# Shaping a nanobody against a bacterial GFA family protein

The target is a GFA family protein from bacteria: MTRAAQAVPSATCHCGSVRIRVRRAPRTVTRCNCSICRRYGALWAYYGASAVQIEAPKGGLSTYSWRRKVRAFFRCKRCGCITHYKYRKKWGSGSIAINATNFAPEVLEGVRVRELDGASTWTWKYST

The starting nanobody, numbered sequentially rather than by an antibody scheme: QLQLVESGGGLVQAGGSMRLSCAASGTIYPYAMGWHRQAPGKQRELVAKIVIDKPYYDDSVKGRFTISRDNTKNTVYLQMNSLKVEDTAVYYCAAVILDLGPTQYWGQGTQVTVSS

Folding the sequences together gives this model.
């Protein structure tokens, strides 16, 4: 994946109100089995803040923070799609986890899925 | 970016006690910290971990070992009581940082030797 060979990938929620632009397509995504992640069915692609732009209408995103407020999960207020999460500052320095299921399926072809046991051990079931 | 420094290992008689410490140096607060051990010829195994402030223990150490965390010093402790010869191992501190996705870091290890 190079600058010259790759169009800038983007993803949208189902209704199109929230657009996600990333500097490069994901090569690996994480499936976490913790309580919230399994319910969302999310595939997390992690980026530094400067590698992602999230565009939404004013007030077009809503948030959910689970106990201990480690992560803030964002969704499109209109269609409900889970778009991304951010760590609260104590736990991270600006990284954004994109829910890669919002990309067209072709973007995910060949992408490695890492299985994270976030429900208990915080270890990977498959090591790369 | 994250460095883990273990201390407190050494030689102790069976039935004795020992306390291990692991300090994390870095700007990001670890989500989880814990201890693994590796005996000669064996695979590394989880001993205990603390996720935020909730501890978890391997069955082989329950009731004998206590993990605790001092968030003001970014340090995790393992209090080991009623030590047995089979607890002899290199003990490795481990931490999970969530920045750019969950990432696990390891210390260099500290030897614990329990003599009969």
């Amino acid at each position: 994946m190079t600058r010259a060979a790759q169009a800038v990938p983007s993803a949208t929620c189902h209704c199109g109100s929230v657009r996600i632009r990333v500097r490069r397509a994901p090569r690996t995504v994480t499936r976490c089995n913790c309580s919230i992640c399994r319910r969302y069915g999310a595939l997390w692609a992690y980026y530094g803040a400067s590698a992602v732009q999230i565009e939404a209408p004013k007030g077009g995103l809503s948030t959910y923070s689970w106990r201990r407020k480690v992560r803030a999960f964002f969704r499109c207020k209109r269609c409900g799609c889970i778009t991304h999460y951010k760590y609260r500052k104590k736990w991270g320095s600006g990284s954004i986890a994109i829910n890669a299921t919002n990309f067209a399926p072709e973007v995910l072809e060949g992408v490695r899925v890492r299985e994270l046991d976030g429900a208990s051990t915080w270890t990977w079931k498959y090591s790369t | 970016q994250l460095q883990l420094v273990e201390s407190g290992g050494g030689l102790v008689q069976a039935g004795g006690s020992m306390r291990l410490s692991c300090a994390a140096s870095g700007t990001i607060y670890p989500y989880a910290m814990g201890w693994h051990r590796q005996a000669p010829g064996k695979q590394r195994e989880l001993v205990a971990k603390i996720v935020i402030d909730k501890p978890y223990y391997d069955d082989s150490v329950k009731g004998r070992f206590t993990i605790s965390r001092d968030n003001t010093k970014n340090t995790v402790y393992l209090q080991m009581n009623s030590l047995k010869v089979e607890d002899t191992a290199v003990y490795y501190c481990a931490a999970v940082i969530l920045d750019l996705g969950p990432t696990q870091y390891w210390g260099q290890g500290t030897q614990v030797t329990v003599s009969s």

All structures here are computer-generated, and every effect on binding is predicted from them rather than measured.

## Contacts across the CDR loops

What do tyrosine in place of Leu98 and histidine in place of Asp99 do in the binder's CDR3?

They are predicted to weaken binding, so the starting sequence remains the working design. Leu98 lies against target Tyr87 and Trp122, while Asp99 hydrogen-bonds to target Ser93 and Ser95. Both replacements add bulky rings, but the mutant cannot be placed reliably, leaving their contacts unknown.

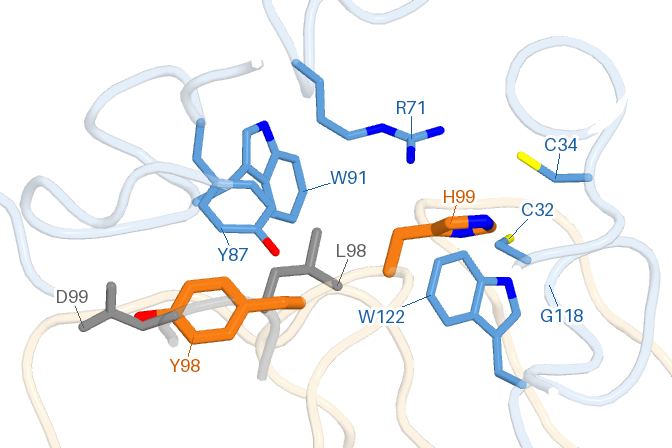
Tyrosine and histidine in place of Leu98 and Asp99, overlaid on the earlier pose, with old side chains gray, new ones orange and target residues, including Tyr87 and Trp122, blue. Throughout, dashed lines are the polar contacts of just the one model drawn; some don't hold up in repeat predictions, and the text doesn't count them.

How does the binder fare with glutamine in place of Lys49 and leucine in place of Ile52 in CDR2, plus valine in place of Pro102 in CDR3?

The modelled interface deteriorates sharply. Originally, Lys49 hydrogen-bonds to the target backbone at Ser120 and Thr121, Ile52 meets target Arg68 and Trp91, and Pro102 nestles against target Tyr46, Leu116 and Trp122. No dependable pose shows which change matters.

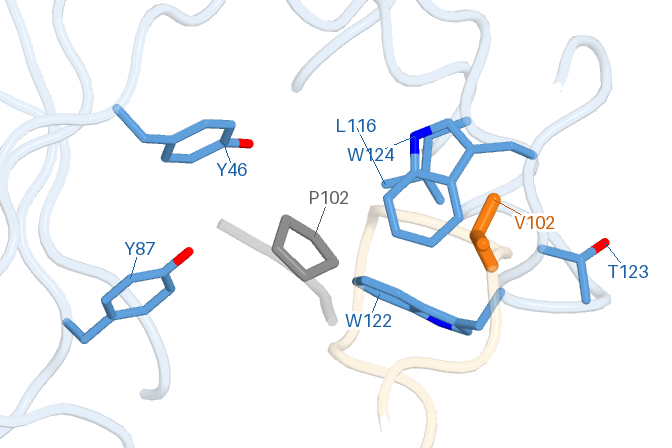
Valine in place of Pro102, overlaid on the earlier pose near target Tyr46, Leu116 and Trp122.

What follows from asparagine in place of Tyr31 in CDR1, with glycine in place of Leu98 and aspartate in place of Gly101 in CDR3?

This combination is predicted to be damaging. Tyr31 covers target Val70, Trp91 and Trp122, whereas Gly101 only grazes the target. The new pose is uncertain, but removing the Tyr31 and Leu98 side chains plausibly leaves the target's tryptophans short of nonpolar partners.

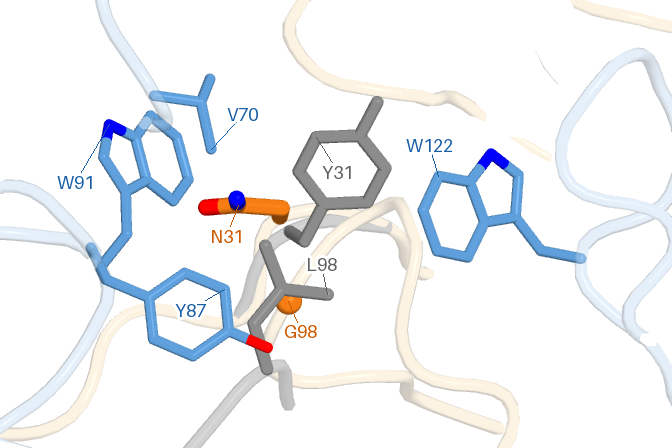
Asparagine and glycine in place of Tyr31 and Leu98, overlaid on the earlier pose beside target Trp91 and Trp122.

What if the binder carries leucine in place of Tyr29, isoleucine in place of Asp99 and aspartate in place of Gln104?

It is predicted to bind much more weakly. Tyr29 in CDR1 rests on target Lys90 and Trp91, and Gln104 in CDR3 brushes target Thr123. Isoleucine cannot reproduce aspartate's side-chain hydrogen bonds, but without a trustworthy pose the cause stays open.

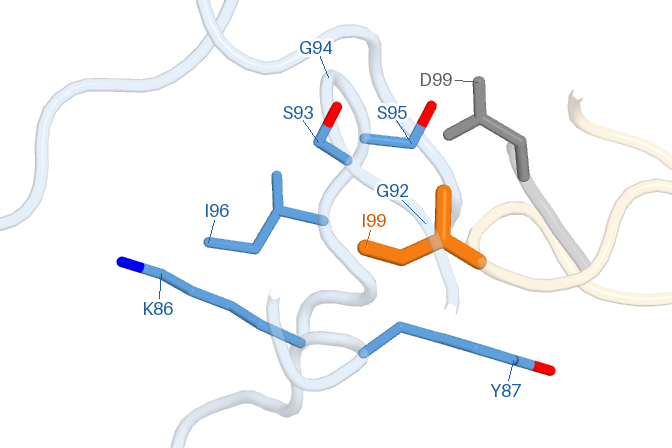
Isoleucine in place of Asp99, with target Tyr87, Ser93 and Ser95.

How do phenylalanine in place of Tyr29, threonine in place of Asp99 and glutamate in place of Pro102 affect the binder?

Predicted binding weakens, and no clear docking arrangement emerges. Phenylalanine keeps an aromatic ring and threonine stays polar. Glutamate, however, brings a charge to where proline meets nonpolar target side chains, a possible mismatch.

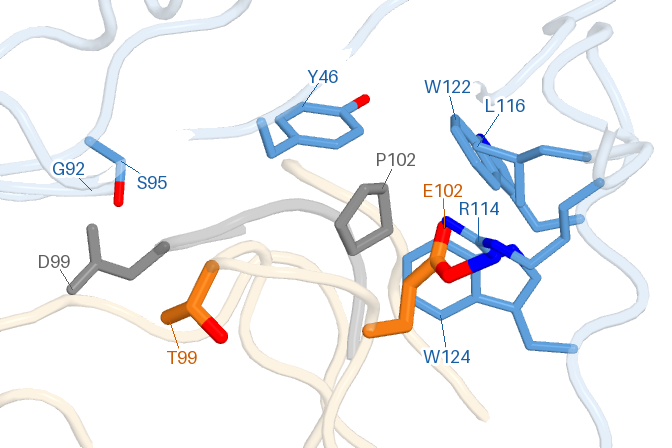
Glutamate and threonine in place of Pro102 and Asp99, with target Tyr46, Ser95 and Leu116.

What comes of isoleucine in place of Pro30 in CDR1, with leucine in place of both Asp99 and Thr103 in CDR3?

These mutations are predicted to be severely damaging, and the starting sequence still stands. Pro30 and Thr103 merely skim target Trp91 and Trp124, respectively. With the mutant's position unresolved, contacts do not explain so large a loss.

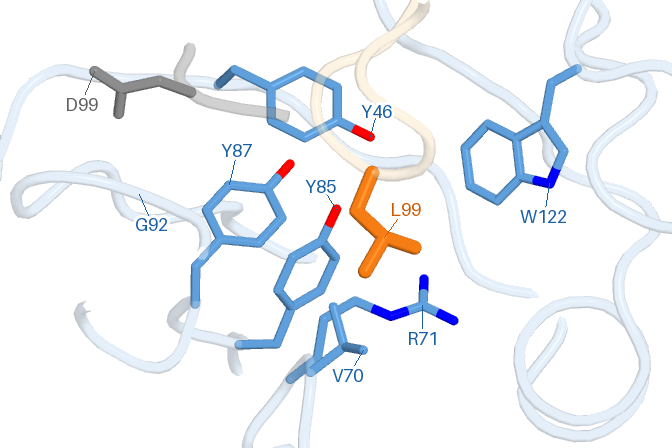
Leucine in place of Asp99, overlaid on the earlier pose near target Tyr85, Tyr87 and Gly92.

What happens with glycine in place of Lys49 in CDR2 and proline in place of Gly101 in CDR3?

The modelled interface improves, and this becomes the working design. Pro101 presses against target Tyr46, which glycine hardly reached, and may stiffen the loop. Gly49 gives up lysine's hydrogen bonds, but binder Val51 and Tyr56 now meet target Thr121, and binder Leu98 reaches target Trp91. The added packing appears to outweigh the losses, which include CDR3 hydrogen bonds to target Tyr87 and Ser93.

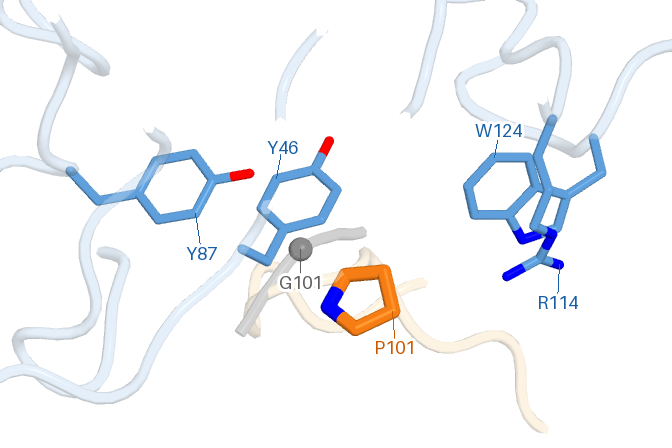
Proline in place of Gly101, with target Tyr46, Tyr87 and Trp124.

## CDR1 and its neighbors around target Trp91

How does the working design respond to serine in place of both Tyr31 and Asp53, with valine in place of Leu98?

Much weaker binding is predicted, with no reliable pose. Serine cannot keep the salt bridge from Asp53 in CDR2 to target Arg68. The smaller residues at 31 and 98 probably also cover less of target Trp91 and Trp122.

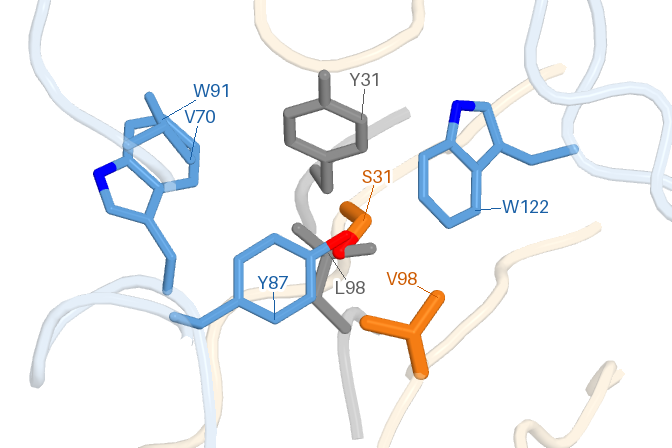
Valine and serine in place of Leu98 and Tyr31, with target Val70, Tyr87, Trp91 and Trp122.

Within CDR1, what is the effect of leucine in place of Tyr29 and glutamate in place of Ala32?

The pair is predicted to be highly damaging. Tyr29 leans on target Trp91, and Ala32 sits just within reach of target Thr121. A negative charge may be hard to accommodate there, though the mutant's placement is too uncertain to tell.

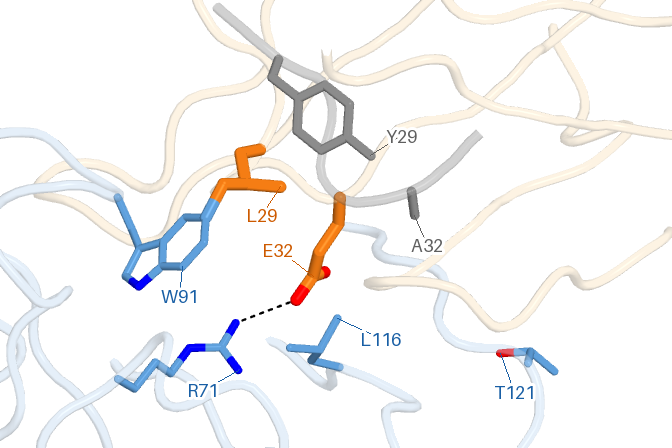
Glutamate and leucine in place of Ala32 and Tyr29, with target Trp91 and Thr121.

What about leucine in place of the binder's Tyr29 alongside phenylalanine in place of Tyr31 and glycine in place of Leu100?

This mutant is predicted to bind more tightly and becomes the working design. Phe31 keeps tyrosine's partners, suggesting the hydroxyl is dispensable, while Leu29 only brushes target Trp91. Position 100 trades packing against target Tyr46 and Ser95 for backbone hydrogen bonds to target Tyr87 and Ser95, perhaps because glycine lets CDR3 settle closer. The gain comes despite binder Lys54 approaching the like-charged target Arg67.

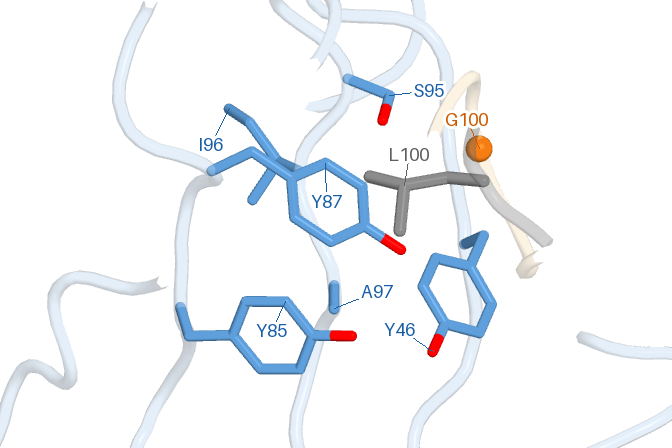
Glycine in place of Leu100, with target Tyr46, Tyr87 and Ser95.

Where does the binder stand with asparagine in place of both Leu29 and Asp99, and lysine in place of Leu98?

Its modelled interface deteriorates greatly. Lys98 still lies along target Tyr87 and Trp122, but its charge nears target Arg71, probably causing repulsion. Asn29 finds no lasting partner, and Asn99 drops the hydrogen bond to target Ser93. The binder shifts, taking Phe31 off target Val70 and Trp91.

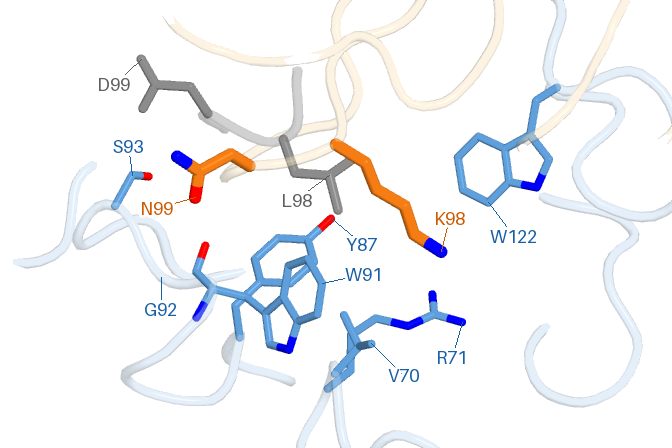
Lysine and asparagine in place of Leu98 and Asp99, with target Arg71, Tyr87 and Ser93.

What do glutamine in place of Ala32 and arginine in place of Asp99 do to the binder?

Together they are predicted to be advantageous, and both enter the working design. Glutamine's longer, neutral side chain hydrogen-bonds to the backbone of target Thr121, which alanine's cannot. Arg99 loses the hydrogen bond to target Ser93 and makes only glancing contact. Gln32 thus seems the likelier contributor, though neither mutation is tested alone.

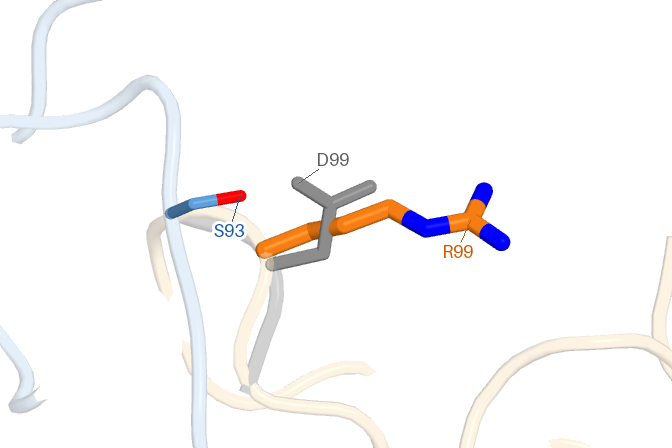
Arginine in place of Asp99, beside target Ser93.

## The CDR3 turn at target Tyr46

How does CDR3 take tryptophan in place of Gly100 and serine in place of Pro101?

Predicted binding falls steeply. Trp100 touches target Gly48 but lacks the backbone hydrogen bond to target Tyr87. Ser101 keeps target Tyr46 and loses Trp124, while binder Pro102 loses its packing against target Leu116 and its hydrogen bond to Trp124. The glycine-proline pair may set a turn that positions these contacts.

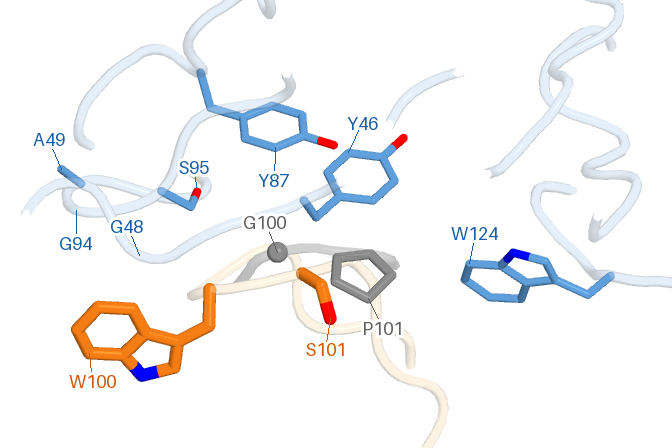
Tryptophan and serine in place of Gly100 and Pro101, with target Tyr46, Gly48 and Trp124.

What results from phenylalanine in place of Leu98 and alanine in place of Gly100 in the same loop?

The mutant is predicted to bind more weakly. Phe98 adds target Val70 to leucine's partners, and Ala100 meets target Tyr46 and Tyr47. Yet the loop's backbone hydrogen bonds to target Tyr87 and Trp124 disappear, as does its contact with Leu116. Extra packing apparently does not repay a disturbed turn.

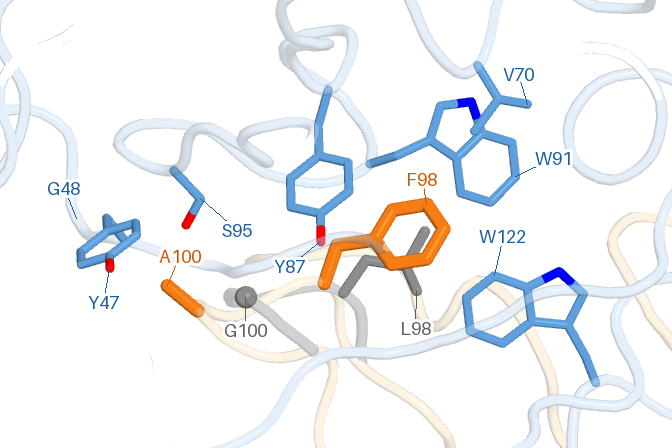
Phenylalanine and alanine in place of Leu98 and Gly100, with target Tyr47, Val70 and Tyr87.

What does leucine do in place of both Val51 in CDR2 and Pro101 in CDR3?

The modelled interface deteriorates. Leu51 meets target Trp122 as valine does, while Leu101 keeps target Tyr46 but exchanges Trp124 for Tyr47. Binder Leu98 leaves target Trp122, and binder Gly100 loses its bond to target Tyr87, again suggesting that loop shape matters.

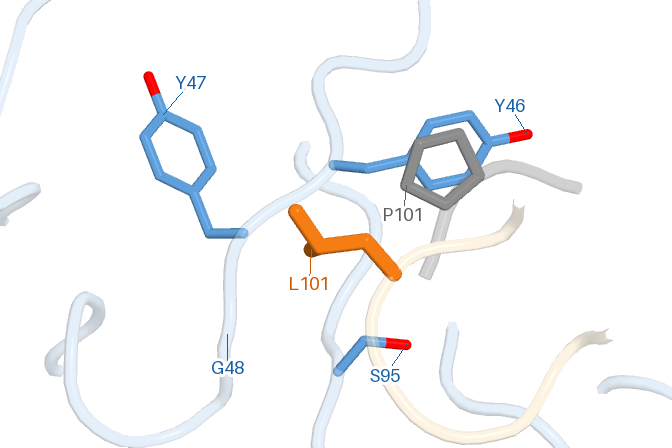
Leucine in place of Pro101 near target Tyr46 and Tyr47, with the old binder overlaid on the new pose.

## CDR1 and CDR2 at target Thr121 and Trp122

How does the binder fare with glycine in place of Phe31 and proline in place of Tyr56?

The change is predicted to be very damaging. Phe31 covers target Val70, Trp91 and Trp122, and Tyr56 rests on target Thr121, but neither replacement holds a contact. The pose moves, and binder Gln32 loses its hydrogen bond. Losing both rings probably removes needed support, although proline could also distort the backbone.

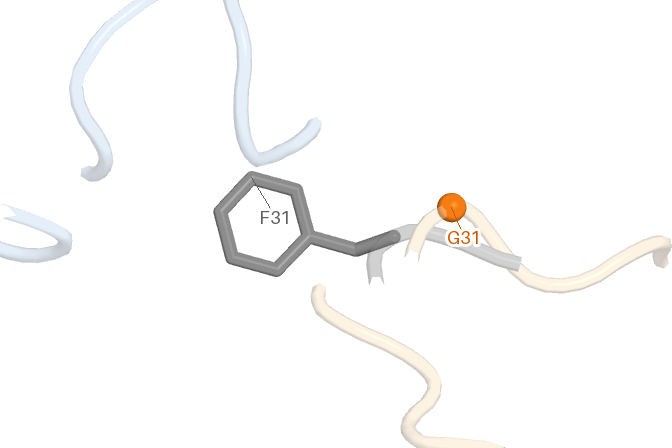
Glycine in place of Phe31, with the old binder overlaid on the new pose and no target residue near enough to draw.

## What this target wants from a binder

The best design carries Leu29, Phe31, Gln32, Gly49, Arg99, Gly100 and Pro101. It is predicted to bind much more tightly than the start, with moderate confidence in the modelled interface.

Its sequence is: QLQLVESGGGLVQAGGSMRLSCAASGTILPFQMGWHRQAPGKQRELVAGIVIDKPYYDDSVKGRFTISRDNTKNTVYLQMNSLKVEDTAVYYCAAVILRGPPTQYWGQGTQVTVSS

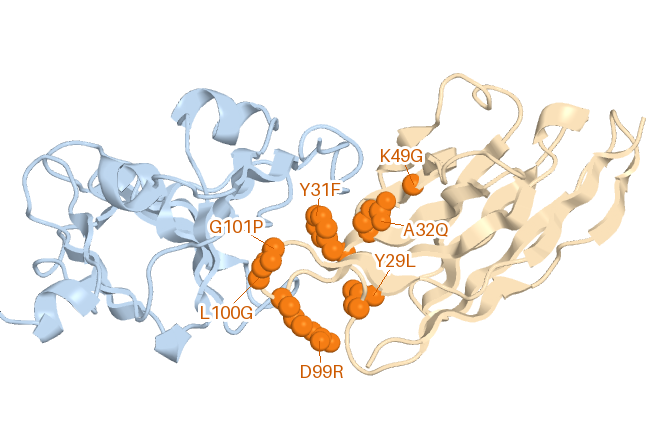
The final complex, with the target pale blue, the binder pale orange and side chains that differ from the start as orange spheres.

The predictions favor nonpolar cover for target Trp91 and Trp122: an aromatic ring at binder position 31 and leucine at 98, supported by Val51 and Ile52. They also favor the binder's Gly100-Pro101-Pro102 turn, which fits against target Tyr46, Leu116, Trp122 and Trp124 and offers backbone hydrogen bonds to Tyr87 and Trp124. Around this core, the preferred design pairs binder Asp53 with target Arg68, and binder Gln32 and Tyr56 with target Thr121. The original hydrogen bonds of binder Lys49 and Asp99 appear expendable.

Because mutations always come in groups, single-position lessons are inferences. In the binder, the predictions argue against shrinking 31 or 98, enlarging Gly100, replacing either proline of the turn, and placing a positive charge at 98 or a negative one at 32.